# Mutating a nanobody against DinB

The target is the putative damage-inducible protein DinB from Dyadobacter.

Target sequence: MYQFLALFFLVAFPALAQQPPSDPFIKDELLRWENARNYTLAVVEALPESEFGFKPVAEEMDFSAQIVHLSDNILWLTSKFIAQKPASFSAKDYNGKGKKELIQLVNQTFDYAQASFASFPADKLSEEVDFAGQKMTRRRIFFLINDHLTHHRAQMIVYLRLQGIAPPKYVGW

Starting nanobody, numbered sequentially: QVQLQESGGGLVQAGGSLRLSCAASGSDTTIRVMGWYRQAPGKQREFVAISIRAFTAYAGSVKGRFTISRDNAKNTVYLQMNSLEPEDTAVYYCNVLHRGREYWGQGTQVTVSA

Here is the predicted structure of the unmutated complex.
Amino acid sequence: MYQFLALFFLVAFPALAQQPPSDPFIKDELLRWENARNYTLAVVEALPESEFGFKPVAEEMDFSAQIVHLSDNILWLTSKFIAQKPASFSAKDYNGKGKKELIQLVNQTFDYAQASFASFPADKLSEEVDFAGQKMTRRRIFFLINDHLTHHRAQMIVYLRLQGIAPPKYVGW
Amino acid sequence: QVQLQESGGGLVQAGGSLRLSCAASGSDTTIRVMGWYRQAPGKQREFVAISIRAFTAYAGSVKGRFTISRDNAKNTVYLQMNSLEPEDTAVYYCNVLHRGREYWGQGTQVTVSA
């Protein structure tokens, strides 16, 4: 007669020392903004400098002004709502500058923005601010900065196509 | 593809200094975004410092005491840690963002005794 001892095996899985993630929203923004930087720079690089005065219609900003404007907006929204300190430079000082200087502006703008996003305290993402007479979270400001950049980069992509230039491959992630 | 090698951790008395290093290999270009995070026992990993080209940013708790720097020729980032406090005791992790990917080092222990 074999006695069946039902041994209840308590499988205690050791709590794996999981590396806790950095804040997912900020890390996702840092990854996305590094891609967005490369994408924006590739769009700027693709147009010859002689064509930086191109605009599709009189009512539009020309290509050079698009670069200054998107940079100015990133700096403004970042310095006002996200950054711990203001930028030490102004996009408006690059009005009338050439391709090399405008690439420098884009690089400095993204340096400032990405550093500001990295040091942003994630527990303040739900904090409300006033924008355009409306209360919204700082998280929505991050969405606004992304949306505005995408909006103007897409216009510049159309400028490239009108000049017979194939734009860089899409990277929206 | 990117591999990270951290060094420089150890035991130090309060008020002391340490310098952490993280060498990145396996990249064909200069890595733009390099930084440091830390995790104290029983706490979530937190941001310490980041270097994005010439720009640097710090967590409020380390500002003025820690300095991030880099050697672009070696794709190496450093963290100079001065005026260390027991609250700085943590595993310090190197972090790199490159071509839309995130890479982490294995971590190096920093222990600050009272």

All structures here are computer-generated, and all binding effects are predicted from them rather than measured.

## Candidate 1: I50R

The binder's I50, in CDR2, rests against the target's A118. Is the I50R variant a stronger or weaker binder than the starting design?

Prediction: Much weaker. No reliable pose emerges, so new contacts are unknown. A long, charged arginine probably fits poorly against this small nonpolar helix residue. The starting design remains the current lead.

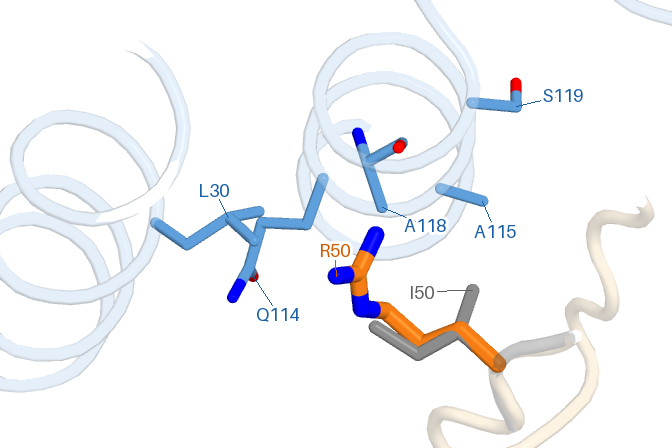
I50R overlaid on the earlier pose near A115 and A118, with the old side chain gray, the new one orange and target residues blue. Only one of the repeated predictions is pictured each time, with dashes for its possible hydrogen bonds; only those that persist from model to model count as bonds in the text.

## Candidate 2: I52L

I52, in CDR2, packs against the target's helical D111, Q114 and A115. In which direction does I52L push binding?

Prediction: Sharply downward, with no dependable pose. Leucine matches isoleucine in size but branches farther from the backbone, so shape likely matters here. The mutation is dropped.

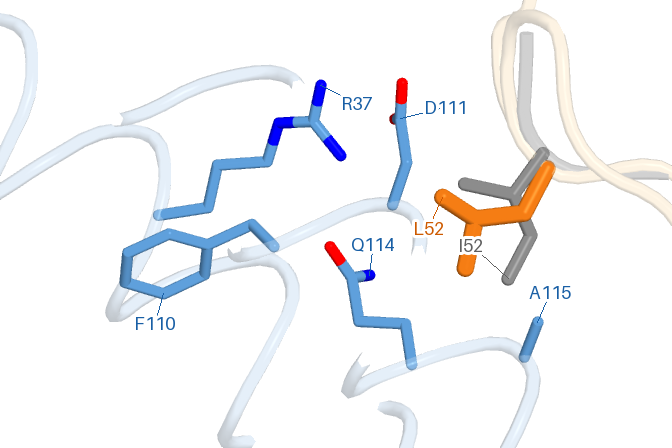
I52L overlaid on the earlier pose near target D111, Q114 and A115.

## Candidate 3: F55K

F55, in CDR2, lies against the target's D111 and Y112. Does the binder attach better after F55K?

Prediction: No, far less well, and its placement is uncertain. Lysine could in principle pair with D111, but that apparently cannot replace a broad aromatic surface. F55 stays.

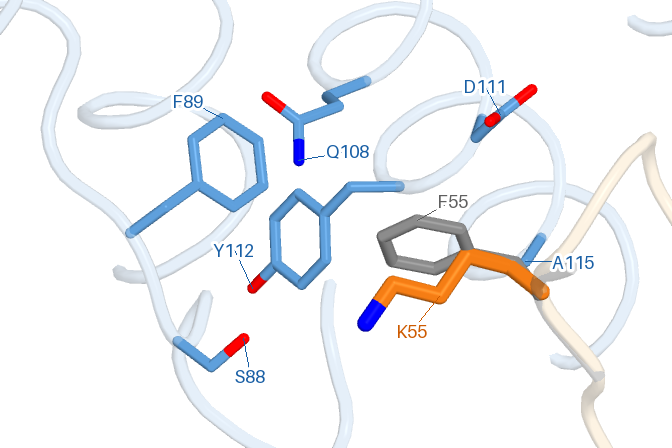
F55K overlaid on the earlier pose near target D111 and Y112.

## Candidate 4: A54E

A54, in CDR2, makes no lasting contact with the target. Does A54E give a stronger or weaker binder than the current lead?

Prediction: A much stronger one. E54 hydrogen-bonds to the target's Q108, and the pose shifts. The binder's R32 gains a salt bridge to D111 and a hydrogen bond to Q114, giving up packing on E34 and a hydrogen bond to N38. Its I50 now reaches A115. The benefit may owe as much to this repositioning as to glutamate's own bond. This becomes the current lead.

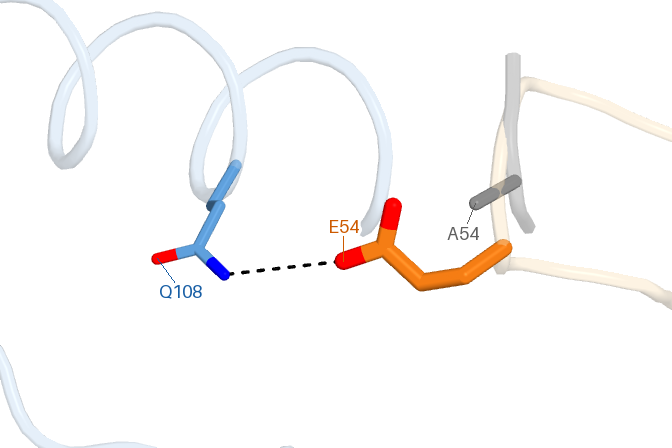
A54E beside target Q108.

## Candidate 5: R53S/E102D

R53, in CDR2, packs against the target's N107 and D111 and forms a salt bridge with the latter. E102, in CDR3, now touches the target's L31. Which way does R53S/E102D move binding?

Prediction: Upward. S53 hydrogen-bonds to D111, while D102 packs against K27 and L31 and forms a salt bridge with K27. The binder's N95 also bonds to K27, though I50 loses A115. Shorter polar side chains may fit these sites more neatly, but neither mutation can be credited alone. Both carry forward.

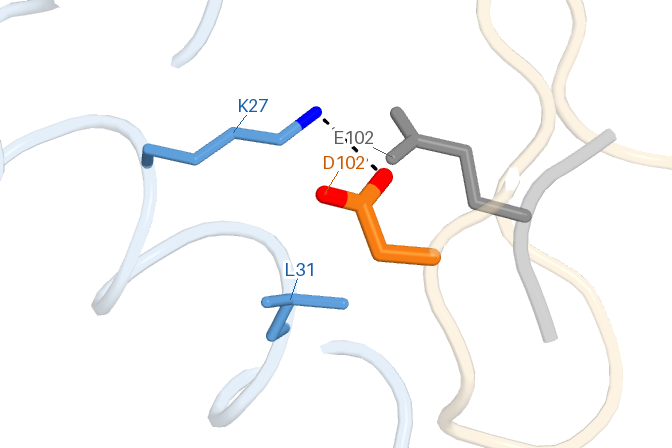
E102D beside target K27 and L31.

## Candidate 6: I52L/L97F

I52 still contacts the target's D111, Q114 and A115, while L97, in CDR3, sits against its L30 and L31. Does I52L/L97F improve attachment?

Prediction: No, it weakens it greatly, leaving no credible pose. I52L was already damaging alone, so this says little about phenylalanine at 97. Neither is kept.

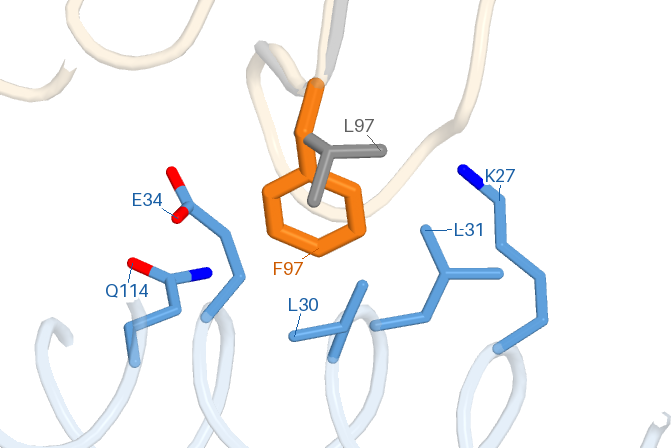
L97F overlaid on the earlier pose near target L30 and L31.

## Candidate 7: I52V

This mutation removes one carbon from the side chain facing the target's D111, Q114 and A115. Is the I52V variant stronger or weaker than the current lead?

Prediction: Stronger. V52 keeps all three contacts, and the binder's I50 regains A115. Its R32 stops packing on D111, and E54 comes near that like-charged residue. Valine retains the branch next to the backbone that leucine lacks, and its smaller size may let the loop settle closer. This is the new lead.

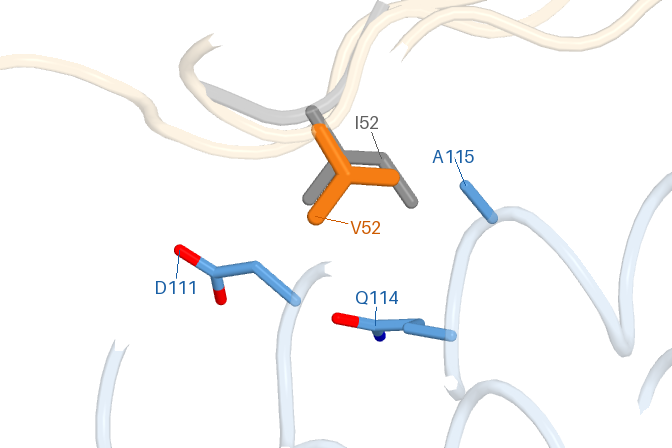
I52V against target D111, Q114 and A115.

## Candidate 8: F55H

In the current lead, F55 touches the target's F89, Q108, D111 and Y112. In which direction does F55H push binding?

Prediction: Downward. H55 keeps D111 and Y112 but loses F89 and Q108. The smaller, more polar ring probably covers this partly aromatic patch less well. F55 is retained.

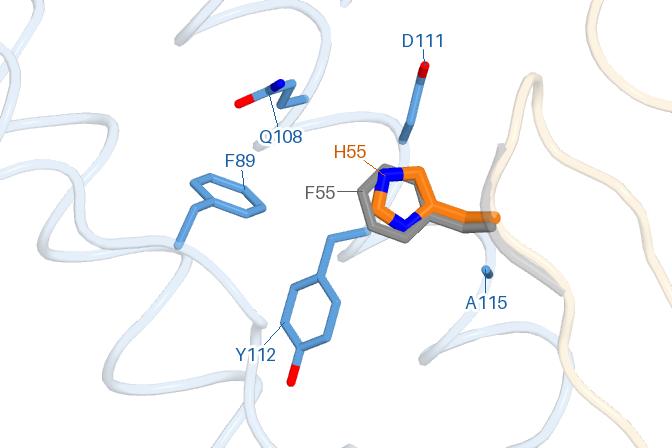
F55H among target F89, Q108, D111 and Y112.

## Candidate 9: R101L

R101, in CDR3, only grazes the target's L31. Does the binder attach better with R101L?

Prediction: No, about as before. L101 also only brushes L31, so the position seems too peripheral for a hydrophobic side chain to help. The lead is unchanged.

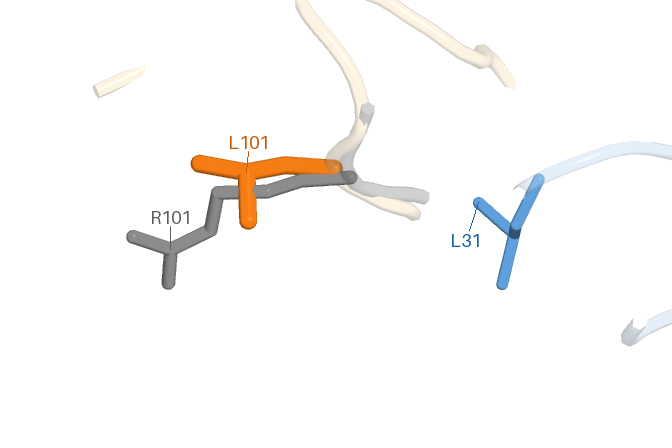
R101L near target L31.

## Candidate 10: V52Y

V52 sits against the target's D111, Q114 and A115. Does V52Y make a stronger or weaker binder?

Prediction: A far weaker one, with no trustworthy pose. Tyrosine is probably too bulky for a site that favors valine over isoleucine. V52 stays.

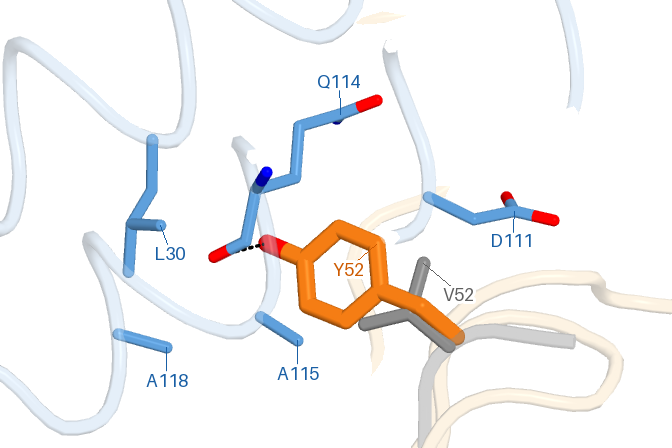
V52Y near target D111, Q114 and A115.

## Candidate 11: E54R/G100L

E54 lies near the target's similarly charged D111. G100, in CDR3, lightly touches the target's L31, E34 and N35. Where does E54R/G100L take binding?

Prediction: Steeply downward, and the binder finds no convincing placement. Arginine might be expected to suit D111, but it may undo the shift that came with glutamate. Alternatively, leucine may crowd the helix or restrict the loop. The effects cannot be separated, and both mutations are discarded.

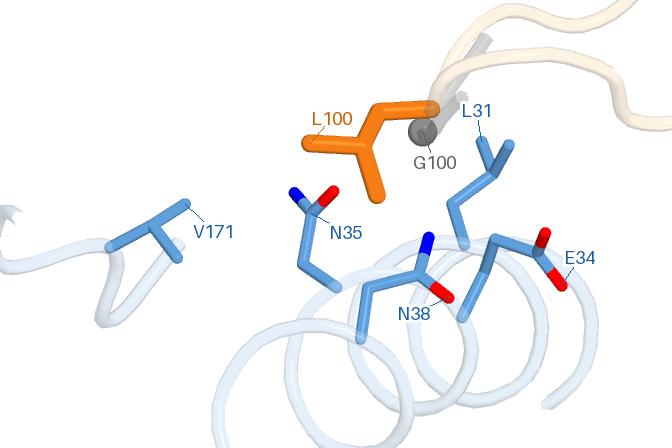
G100L overlaid on the earlier pose near target L31, E34 and N35.

## Candidate 12: F55H/H98R

F55 covers the target's F89, Q108, D111 and Y112, while H98, in CDR3, skims its E34. Is attachment better after F55H/H98R?

Prediction: No, it is much poorer. H55 again keeps only D111 and Y112, R98 makes no steady contact, and the binder's E54 moves away from D111. The drop exceeds that of F55H alone, suggesting an added cost from H98R that the contacts do not explain. Neither is kept.

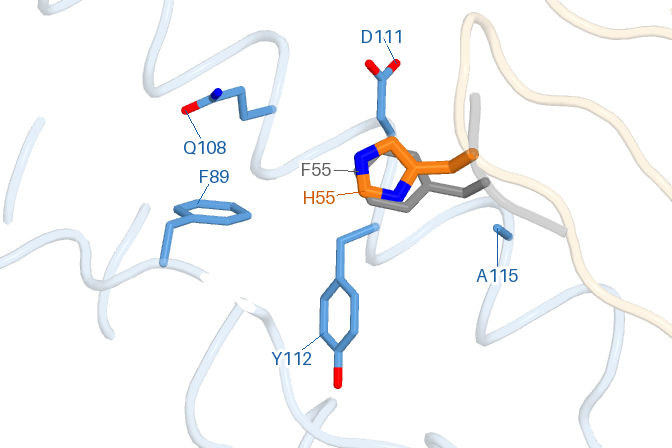
F55H near target F89, Q108, D111 and Y112.

## Candidate 13: V33S/V52H

V33, in CDR1, has only glancing contact with the target's E34 and Q114, while V52 packs on D111, Q114 and A115. Is V33S/V52H stronger or weaker than the current lead?

Prediction: Much weaker, without a reliable pose. A ring at 52 is a plausible cause, given the tyrosine result, but V33S may contribute. Both valines remain.

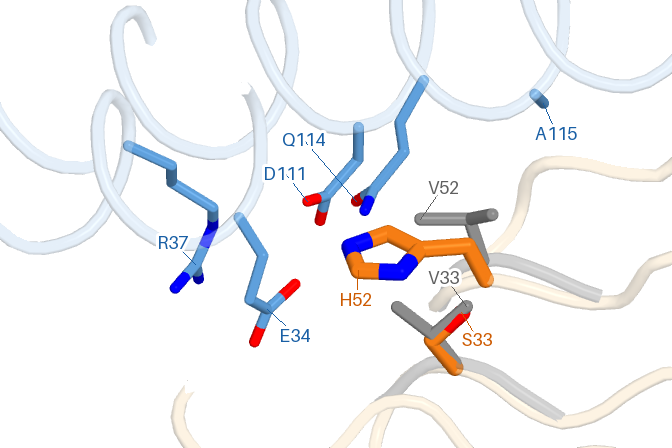
V33S/V52H overlaid on the earlier pose near target E34, D111, Q114 and A115.

## Candidate 14: Y58G

Y58, in CDR2, just reaches the target's Q84 and S119. In which direction does Y58G push binding?

Prediction: Neither; it stays roughly put. G58 makes a backbone hydrogen bond to Q84. Either the ring contributes little or this bond offsets its loss. The lead keeps Y58.

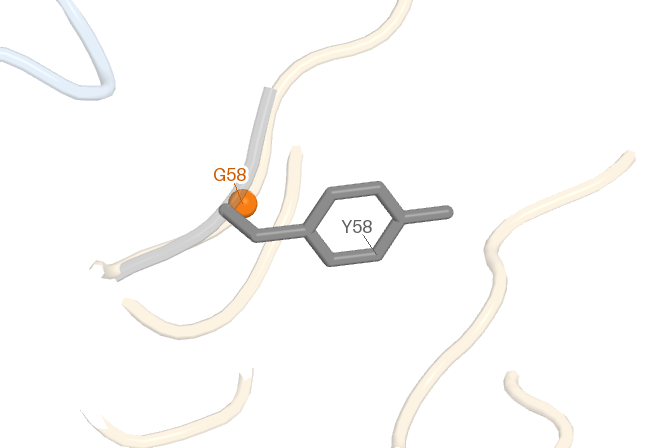
Y58G, with no target residue close enough to be drawn.

## Candidate 15: S53P/F55L

S53 hydrogen-bonds to the target's D111, and F55 spans F89, Q108, D111 and Y112. Does the binder attach better with S53P/F55L?

Prediction: No, less well. P53 packs on D111 without the hydrogen bond, and L55 trades phenylalanine's contacts for A115. The binder's V33 gains Q114, and the backbones of R99 and G100 bond to E34. However, R32 loses its E34 salt bridge and Q114 hydrogen bond, and V52 loses A115. These losses apparently outweigh the gains, though neither mutation is isolated. The lead stands.

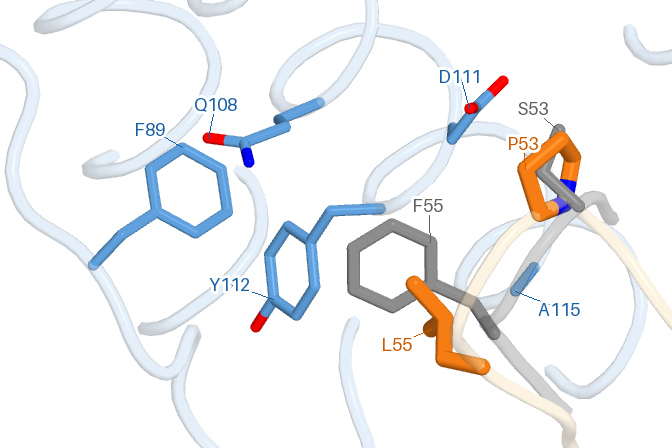
S53P/F55L near target F89, D111, Y112 and A115.

## Candidate 16: L97E

L97 rests on the target's L30. Does L97E give a stronger or weaker binder?

Prediction: A much weaker one, with no settled pose. Although the target's K27 is nearby, placing a charge against leucine likely costs more than any attraction repays. L97 stays.

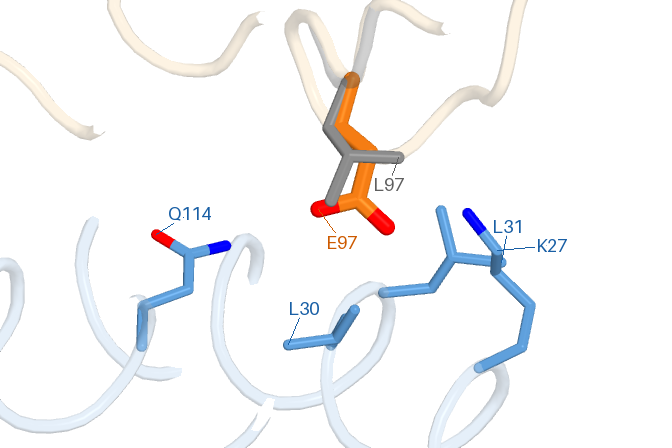
L97E overlaid on the earlier pose near target K27, L30 and L31.

## Candidate 17: G100T/D102N

G100 brushes the target's L31, E34 and N35. D102 forms a salt bridge with K27 and packs on L31. Which way does G100T/D102N move binding?

Prediction: Downward. T100 packs on E34 and the binder's E54 bonds to Q108, but neutral N102 loses the salt bridge and only grazes L31. The binder's N95 also loses its bond to K27. Weaker pairing with that lysine is a likely cause, though G100T may share responsibility. Neither is kept.

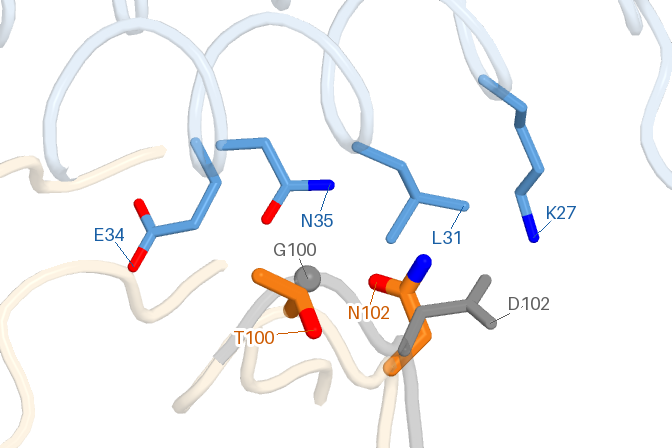
G100T/D102N near target K27, L31, E34 and N35.

## What this target wants

The best design overall is candidate 7, carrying I52V/R53S/A54E/E102D. It has a confidently modelled interface and is predicted to bind far better than the start.

Final sequence: QVQLQESGGGLVQAGGSLRLSCAASGSDTTIRVMGWYRQAPGKQREFVAISVSEFTAYAGSVKGRFTISRDNAKNTVYLQMNSLEPEDTAVYYCNVLHRGRDYWGQGTQVTVSA

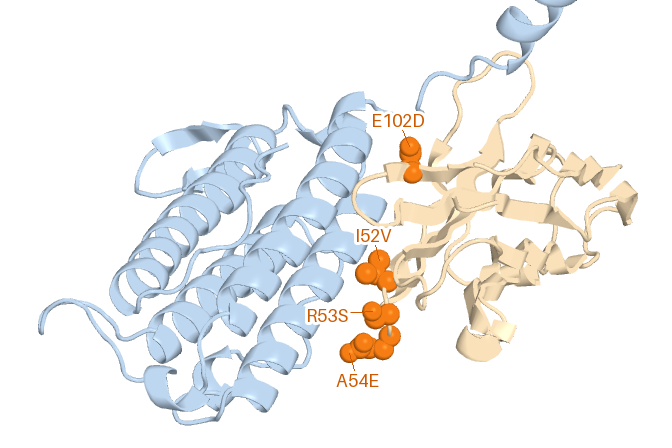
The final complex, with the target pale blue, the binder pale orange and side chains that differ from the start as orange spheres.

The predictions favor close packing of CDR2 against the target helix running from Q108 to S119. On the binder, that means a nonpolar residue at 50, a small beta-branched one at 52 and phenylalanine at 55, with F47 and A57 extending the contact. Serine at 53 can bond to the target's D111. Glutamate is favored at 54, perhaps through the pose it encourages, since its Q108 bond is absent from the final model.

The binder's R32 links the two target helices through E34 and D111. Its L97 covers the target's L30, while Y37, N95, W104 and an acidic residue at 102 surround the target's K27. Binder positions 58 and 101 appear tolerant of the changes tried.

The predictions argue against charges at 50, 55 or 97, leucine or rings at 52, and smaller replacements for F55. They also caution against removing the charge at 102 or enlarging G100, although those changes appear only in combinations.